Designing a minibinder against a Streptomyces STAS domain-containing protein

Target, a STAS domain-containing protein from Streptomyces: MSDAPQYKATSGTDGVEVTVATGSTTITTRTDRGSAVVTVVGDLDVYTAFAFRMRLTALAAAVDGDVVCDLTAVTVFDSTSIGVLVGAFKATCARSQRRRLRVVACGDAVRKSLRVTGLDHVMPVHETLTAALAASASAPTPVKDTSP

Starting binder: SREERLEEIEAAMRRIFSEFEEALRRGASPETIVEIWDKLFDLMASGRNIEVIRIFNKLFSDFLRRHD

This is the structural model for those sequences.
């Protein structure tokens, strides 16, 4: 899939933001010093997850740095959420095993789901976007956020 | 016939969840964990049928409950 013409870049930020919206769910991407930051707001359904996974694949291939997936605004974490993360992970690692997909999640239910599904063994999980970006900028060792 | 296809899809999903539980017990690599979830997601989504989605979400919920 080549670049989609029906979306727009949002100006006024440090990087170009691209937002894809389907129903009440949005995925916003931007770059930050070579890393992709992907923010998911709302719930995902099977139709939006496929489109977003394909777009995440293209975006992860377009940057050289880490991919940070911010799930703090996701209210339901289910099989659709897993699909988004799986797609992002595959796209991130396809070009280099040194790249990390990092996830930002702060609610107990979301973090428990990541643990039970084994995804916390696949990708680092941070409590804050700031912690994830700091880890992305500095070192190969994941930063363990000691939040309770 | 439609019920038979739904039963076949459910059986396939149950087998994949069992495979995943075994993989987790054996300390599967990150790549293997991702591949199994990708397979489950593709199977759930391929039907575009709300009954397939409901079956998958039930099995997914049961999986989460068994592991916590």
């Amino acid at each position: 899939m080549s670049d989609a013409p029906q979306y727009k870049a949002t100006s006024g930020t440090d990087g170009v933001e691209v937002t894809v919206a389907t129903g009440s769910t949005t995925i916003t991407t931007r770059t930050d010093r070579g890393s992709a930051v992907v923010t998911v707001v709302g719930d995902l359904d099977v139709y939006t997850a496929f489109a977003f996974r394909m777009r995440l694949t293209a975006l992860a291939a377009a940057v050289d740095g880490d991919v940070v997936c911010d799930l703090t605004a996701v209210t339901v974490f289910d099989s659709t959420s897993i699909g988004v993360l799986v797609g992002a992970f595959k796209a991130t690692c396809a070009r280099s095993q040194r790249r990390r997909l990092r996830v930002v999640a702060c609610g107990d239910a979301v973090r428990k789901s990541l643990r039970v599904t084994g995804l916390d063994h696949v990708m680092p999980v941070h409590e804050t976007l700031t912690a994830a970006l700091a880890a992305s900028a500095s070192a190969p060792t994941p930063v363990k956020d000691t939040s309770p | 016939s439609r019920e038979e296809r739904l039963e076949e899809i459910e059986a396939a999903m149950r087998r994949i969840f069992s495979e995943f539980e075994e993989a987790l017990r054996r300390g599967a690599s990150p790549e293997t964990i991702v591949e199994i979830w990708d397979k489950l997601f593709d199977l759930m989504a391929s039907g575009r049928n709300i009954e397939v989605i409901r079956i998958f979400n039930k099995l997914f919920s049961d999986f989460l409950r068994r592991h916590d």

All structures and binding effects here were computed, not measured, and could be mistaken.

Trial 1. A45M changed an alanine in the binder's second helix that rested against target F50. According to the structural model, it left binding essentially unaffected. The methionine only grazed F50, so its extra length apparently bought nothing. The starting design remained the current lead.

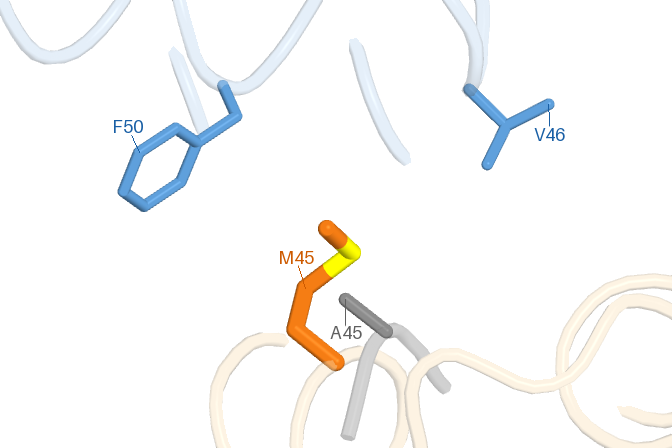
A45M near target V46 and F50, with the old side chain in gray, the new one in orange and target residues in blue. Each close-up shows one of several predicted models, with close polar atoms joined by dashes; the text goes by what most predictions agree on, which may be fewer bonds.

Trial 2. L24I+D38F+F63I touched all three helices. Binder L24 had brushed target V116 and G118, D38 had formed salt bridges with target R53 and K90 while contacting V86, and F63 had lain against target V116 and T117. Predicted association deteriorated sharply, and the changes were dropped. The binder could no longer be placed reliably. Losing the salt bridges was a plausible cause, but no change was tested alone.

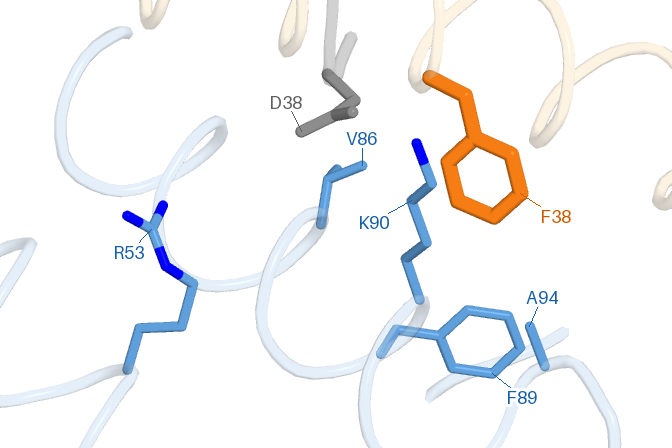
D38F with target R53, V86, F89 and K90.

Trial 3. L64R replaced a third-helix leucine that contacted target V116. According to the prediction, this variant bound worse than the current lead, so leucine stayed. The arginine hydrogen-bonded to target S113, but the V116 contact disappeared, as did that between binder F63 and target T117. An exposed hydrogen bond probably could not repay the lost hydrophobic packing.

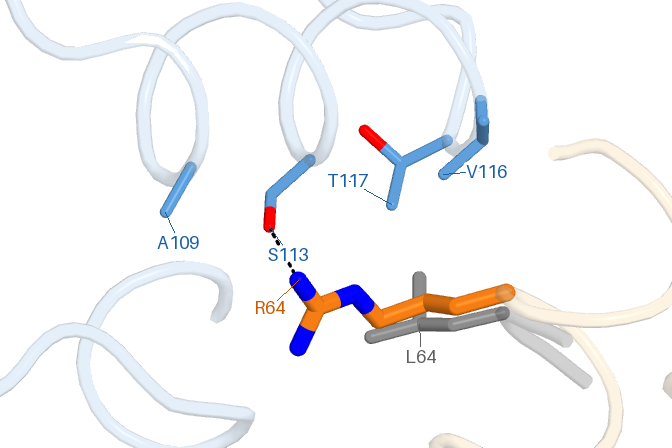
L64R with target S113, V116 and T117.

Trial 4. F20Y added a hydroxyl to a first-helix ring sitting against target T117. The substitution was about neutral for predicted affinity and was not kept. Tyrosine preserved the contact and hydrogen-bonded to the T117 backbone, while binder W37 lost its own bond to that backbone. This looked like an even trade.

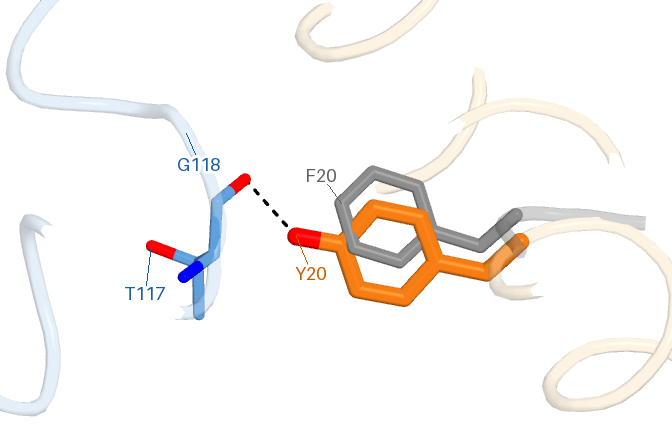
F20Y with target T117 and G118.

Trial 5. A45R returned to the alanine beside target F50. There was reason to expect stronger binding, and the variant became the current lead. The arginine itself made no lasting contact. Elsewhere, binder P30 reached target H121 and binder F41 reached target I82, while binder I53 left target V46. These shifts did not clearly explain the gain.

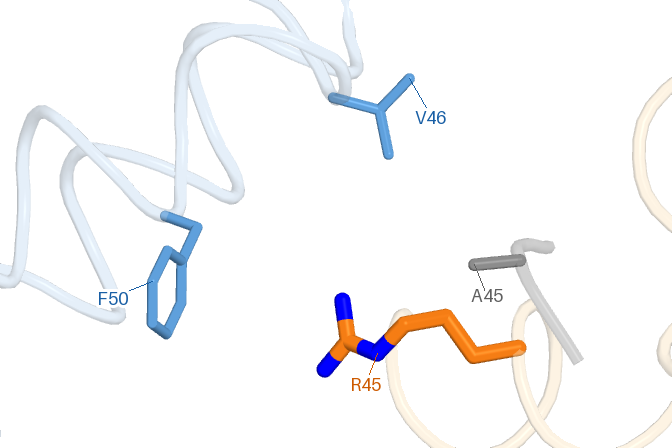
A45R with target V46 and F50.

Trial 6. In E7R+E31M+F41D+I50L, only F41, in the second helix, had been engaging the target, at S79, I82 and G83. According to the structural model, binding increased, and all four changes were carried forward. The binder shifted position: D41 formed a salt bridge with target R53 and touched G83, M31 met target F89, and L50 met target V46 and Y47. Binder E35 also paired with target K90, while R7 stayed clear. Charge pairing and new hydrophobic contacts may both have helped, but the credit could not be divided.

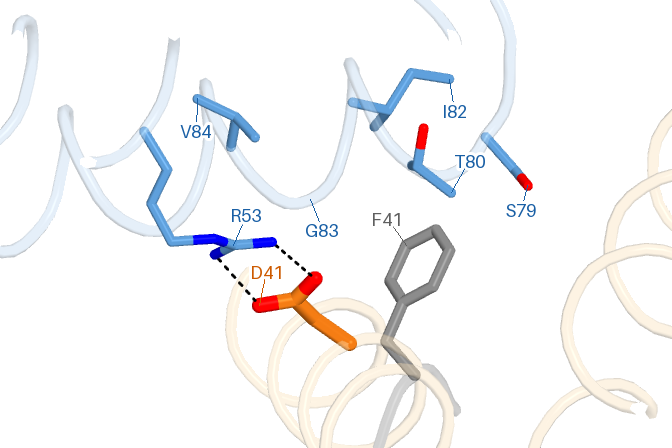
F41D with target R53, S79, I82 and G83.

Trial 7. E19M replaced a first-helix glutamate that had no regular target contact. Predicted association deteriorated greatly, and the change was rejected. The methionine did not reach the target either. The salt bridge from binder E35 to target K90 vanished, as did binder F60's contact with target S113, but other contacts appeared, leaving so large a drop unexplained.

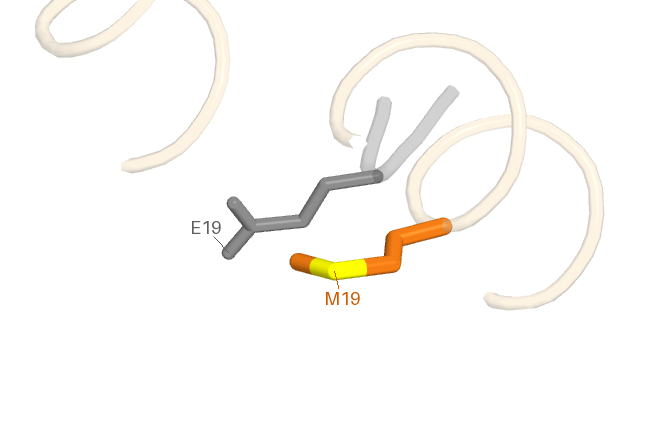
E19M, with no target residue near enough to draw.

Trial 8. N57D+F60Y+L64E altered the third helix. Binder N57 had hydrogen-bonded to target D78 and S79, F60 had nestled among target S79, I82, S113 and T117, and L64 had covered target V116. The variant was predicted to bind far worse than the current lead and was discarded. No dependable binding arrangement emerged. Added polarity on this largely hydrophobic face may have been responsible, though the changes were not separated.

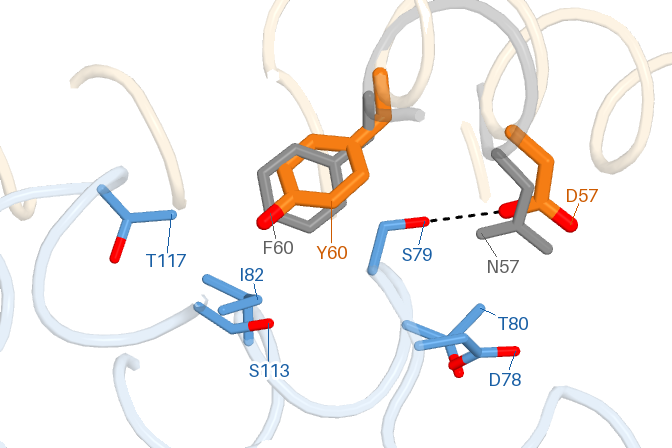
F60Y and N57D with target D78, S79, I82, S113 and T117.

Trial 9. F63L shrank a third-helix residue lying against target V116. The substitution enhanced predicted affinity and joined the current lead. Leucine kept that contact, binder F20 also reached V116, and binder I33 traded target L119 for G118 and V122, although the salt bridge from binder E35 to target K90 was lost. The smaller side chain may have let its neighbors settle more closely.

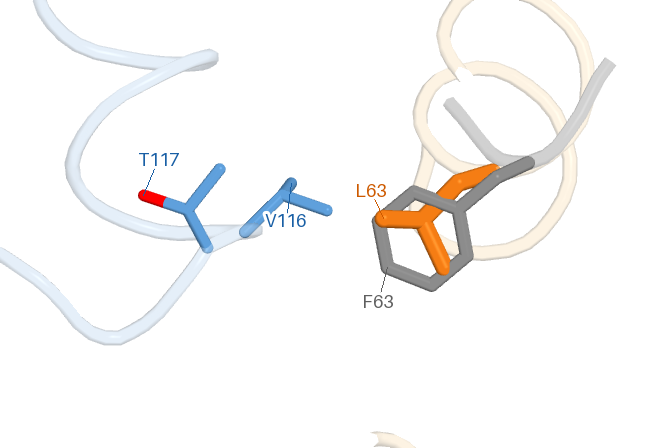
F63L with target V116 and T117.

Trial 10. I33L+R45W+I53Y spanned the second and third helices. Binder I33 had touched target G118 and V122, R45 had come to lie against the like-charged target R53, and binder I53 had contacted target V46. There was reason to expect stronger binding, and this became the current lead. W45 and Y53 both settled against target V46 and T80, with Y53 also hydrogen-bonding to target D78, while L33 retained only G118. Relief of repulsion and broader aromatic packing were likely contributors, though neither was isolated.

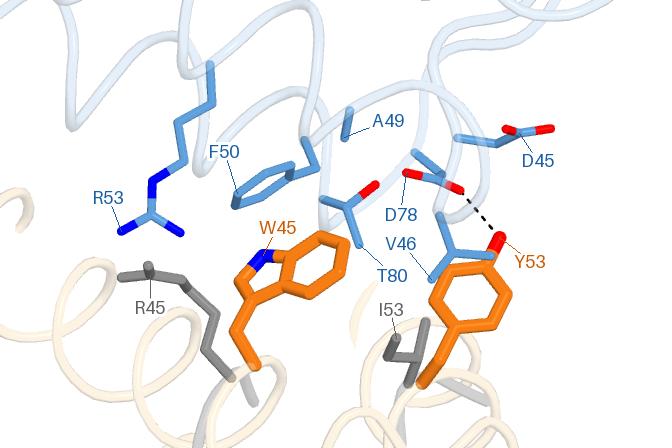
I53Y and R45W with target V46, R53, D78 and T80.

Trial 11. K39R exchanged a second-helix lysine that made no sustained target contact. According to the structural model, binding was essentially unaffected, and lysine stayed. Arginine kept the charge and likewise found no partner, which probably explained the indifference.

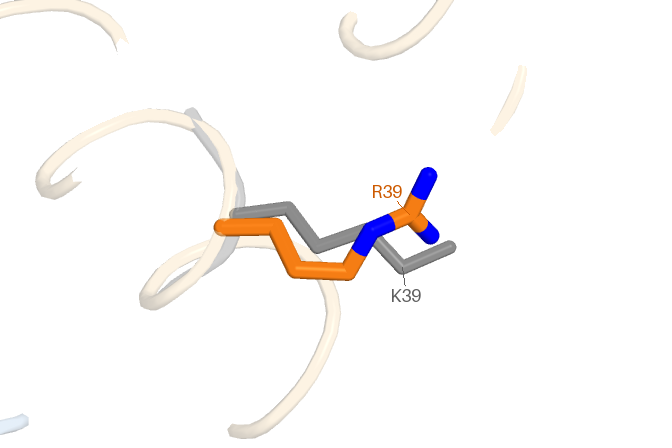
K39R, with no target residue close enough to show.

Trial 12. N57D was now tried alone, at the asparagine that touched target D78 and hydrogen-bonded to the side chain and backbone of target S79. Predicted association seemed to hold, and the current lead was unchanged. Aspartate preserved the S79 bonds, apparently enough to tolerate the like charge of D78. This hinted that F60Y or L64E had mattered more in trial 8, although that trial used an earlier lead.

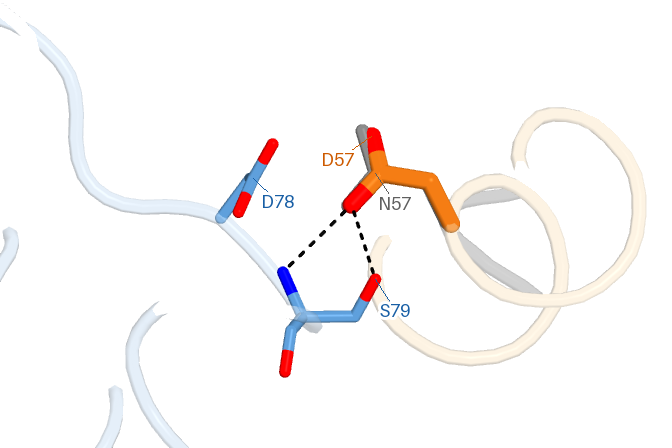
N57D with target D78 and S79.

Trial 13. M44K+W45R+Y53A replaced three binder residues covering target V46 and T80, with Y53 also bonded to target D78. According to the prediction, the variant bound far worse than the current lead, and it was dropped. K44 hydrogen-bonded to T80, but R45 sat near the positive target R53 and A53 fell out of contact. Stripping the hydrophobic cover while restoring repulsion probably did the damage.

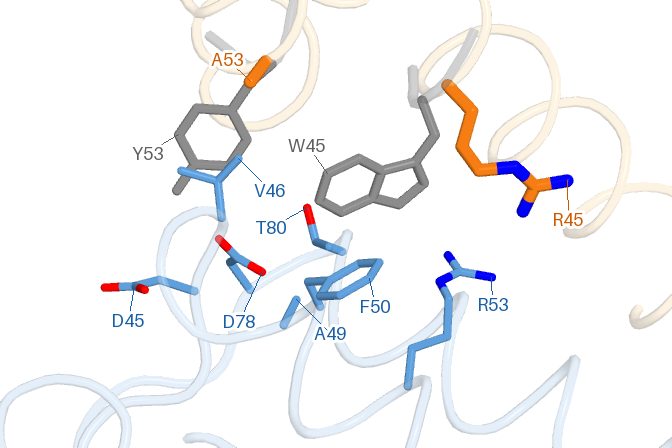
Y53A and W45R with target V46, R53, D78 and T80.

Trial 14. W37F reduced the second-helix tryptophan that spanned target S79, I82, V86 and T117. The substitution greatly reduced predicted affinity, so tryptophan stayed. Phenylalanine reached only target I82 and G83, and binder W45 and L64 lost their contacts with target V46 and K112, respectively. The smaller ring was probably unable to fill this central site.

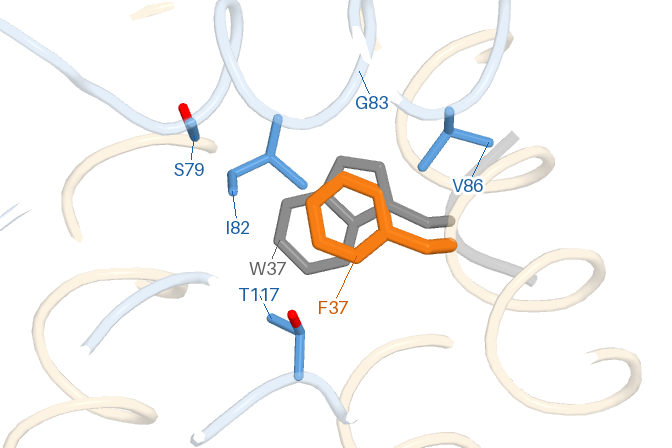
W37F with target S79, I82, G83, V86 and T117.

Trial 15. D42Y+H67L+D68E changed binder D42, which had no persistent target contact, and the tail, where H67 lay against target V116 and D68 skimmed target K112. There was reason to expect much weaker binding, and none was kept. L67 still touched V116, while Y42 and E68 engaged nothing. Binder L63 lost V116, and L64 lost its backbone hydrogen bond to K112. The end of the third helix may have loosened, but the responsible change was unclear.

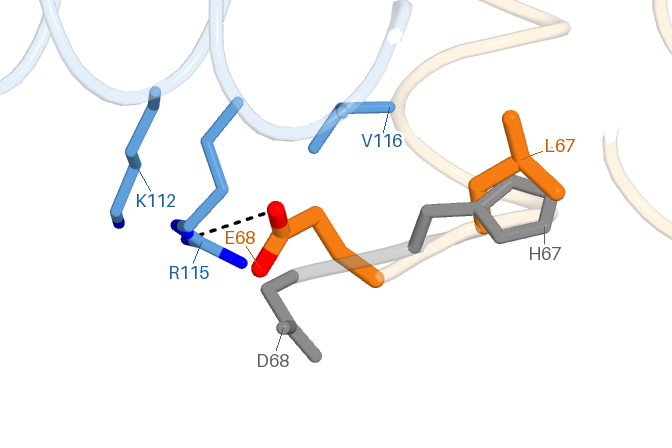
D68E and H67L with target K112, R115 and V116.

Trial 16. In L33G+D41T+L50M+F60I, binder L33 had touched target G118, D41 had paired with target R53, L50 had grazed target V46 and Y47, and F60 had contacted target D78, S79, I82 and S113. According to the structural model, binding decreased greatly, and the set was rejected. M50 reached V46, but G33 made no contact, T41 lacked the salt bridge, and I60 kept only I82. Any of these losses could have contributed, as could glycine's tendency to destabilize a helix.

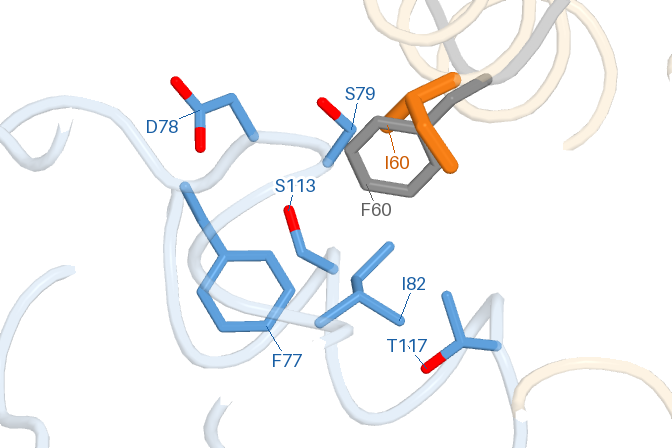
F60I with target D78, S79, I82 and S113.

The best design overall came from trial 10 and carried E7R+E31M+I33L+F41D+A45W+I50L+I53Y+F63L relative to the start. It was predicted to bind far better than the starting binder, with a confidently modelled interface.

Final binder: SREERLREIEAAMRRIFSEFEEALRRGASPMTLVEIWDKLDDLMWSGRNLEVYRIFNKLFSDLLRRHD

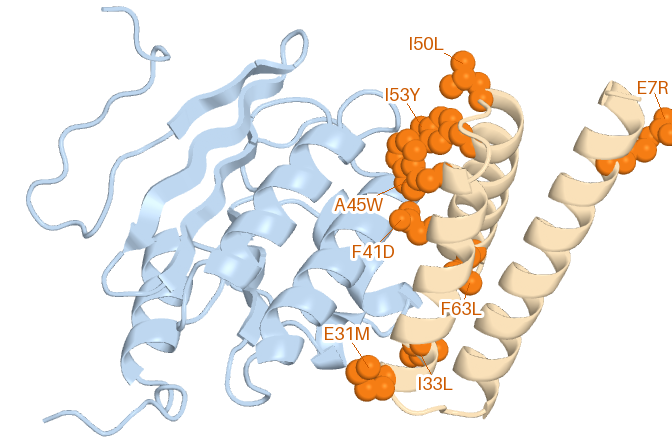
The final complex, with the target in pale blue, the binder in pale orange and side chains that differ from the start as orange spheres.

The predictions favored a large hydrophobic center, with binder W37 across target S79, I82, V86 and T117, and F60 beside it. Tryptophan at 37 had direct support from a single change, as did leucine at binder 63 and 64, against target V116. From grouped changes, the predictions also favored binder M44, W45 and Y53 over target V46 and T80, and M31 against target F89.

The polar positions in the favored design complemented the target: acidic binder D41 faced target R53, acidic E35 and D38 faced target K90, and the Y53 hydroxyl reached target D78. Either asparagine or aspartate at binder 57 could hydrogen-bond to target S79.

The predictions argued against shrinking binder W37 or putting a charge at 64, and less directly against removing the acids at 38 and 41, altering F60, or stripping the cover from target V46 and T80. Even positions outside the interface needed checking, as E19M showed.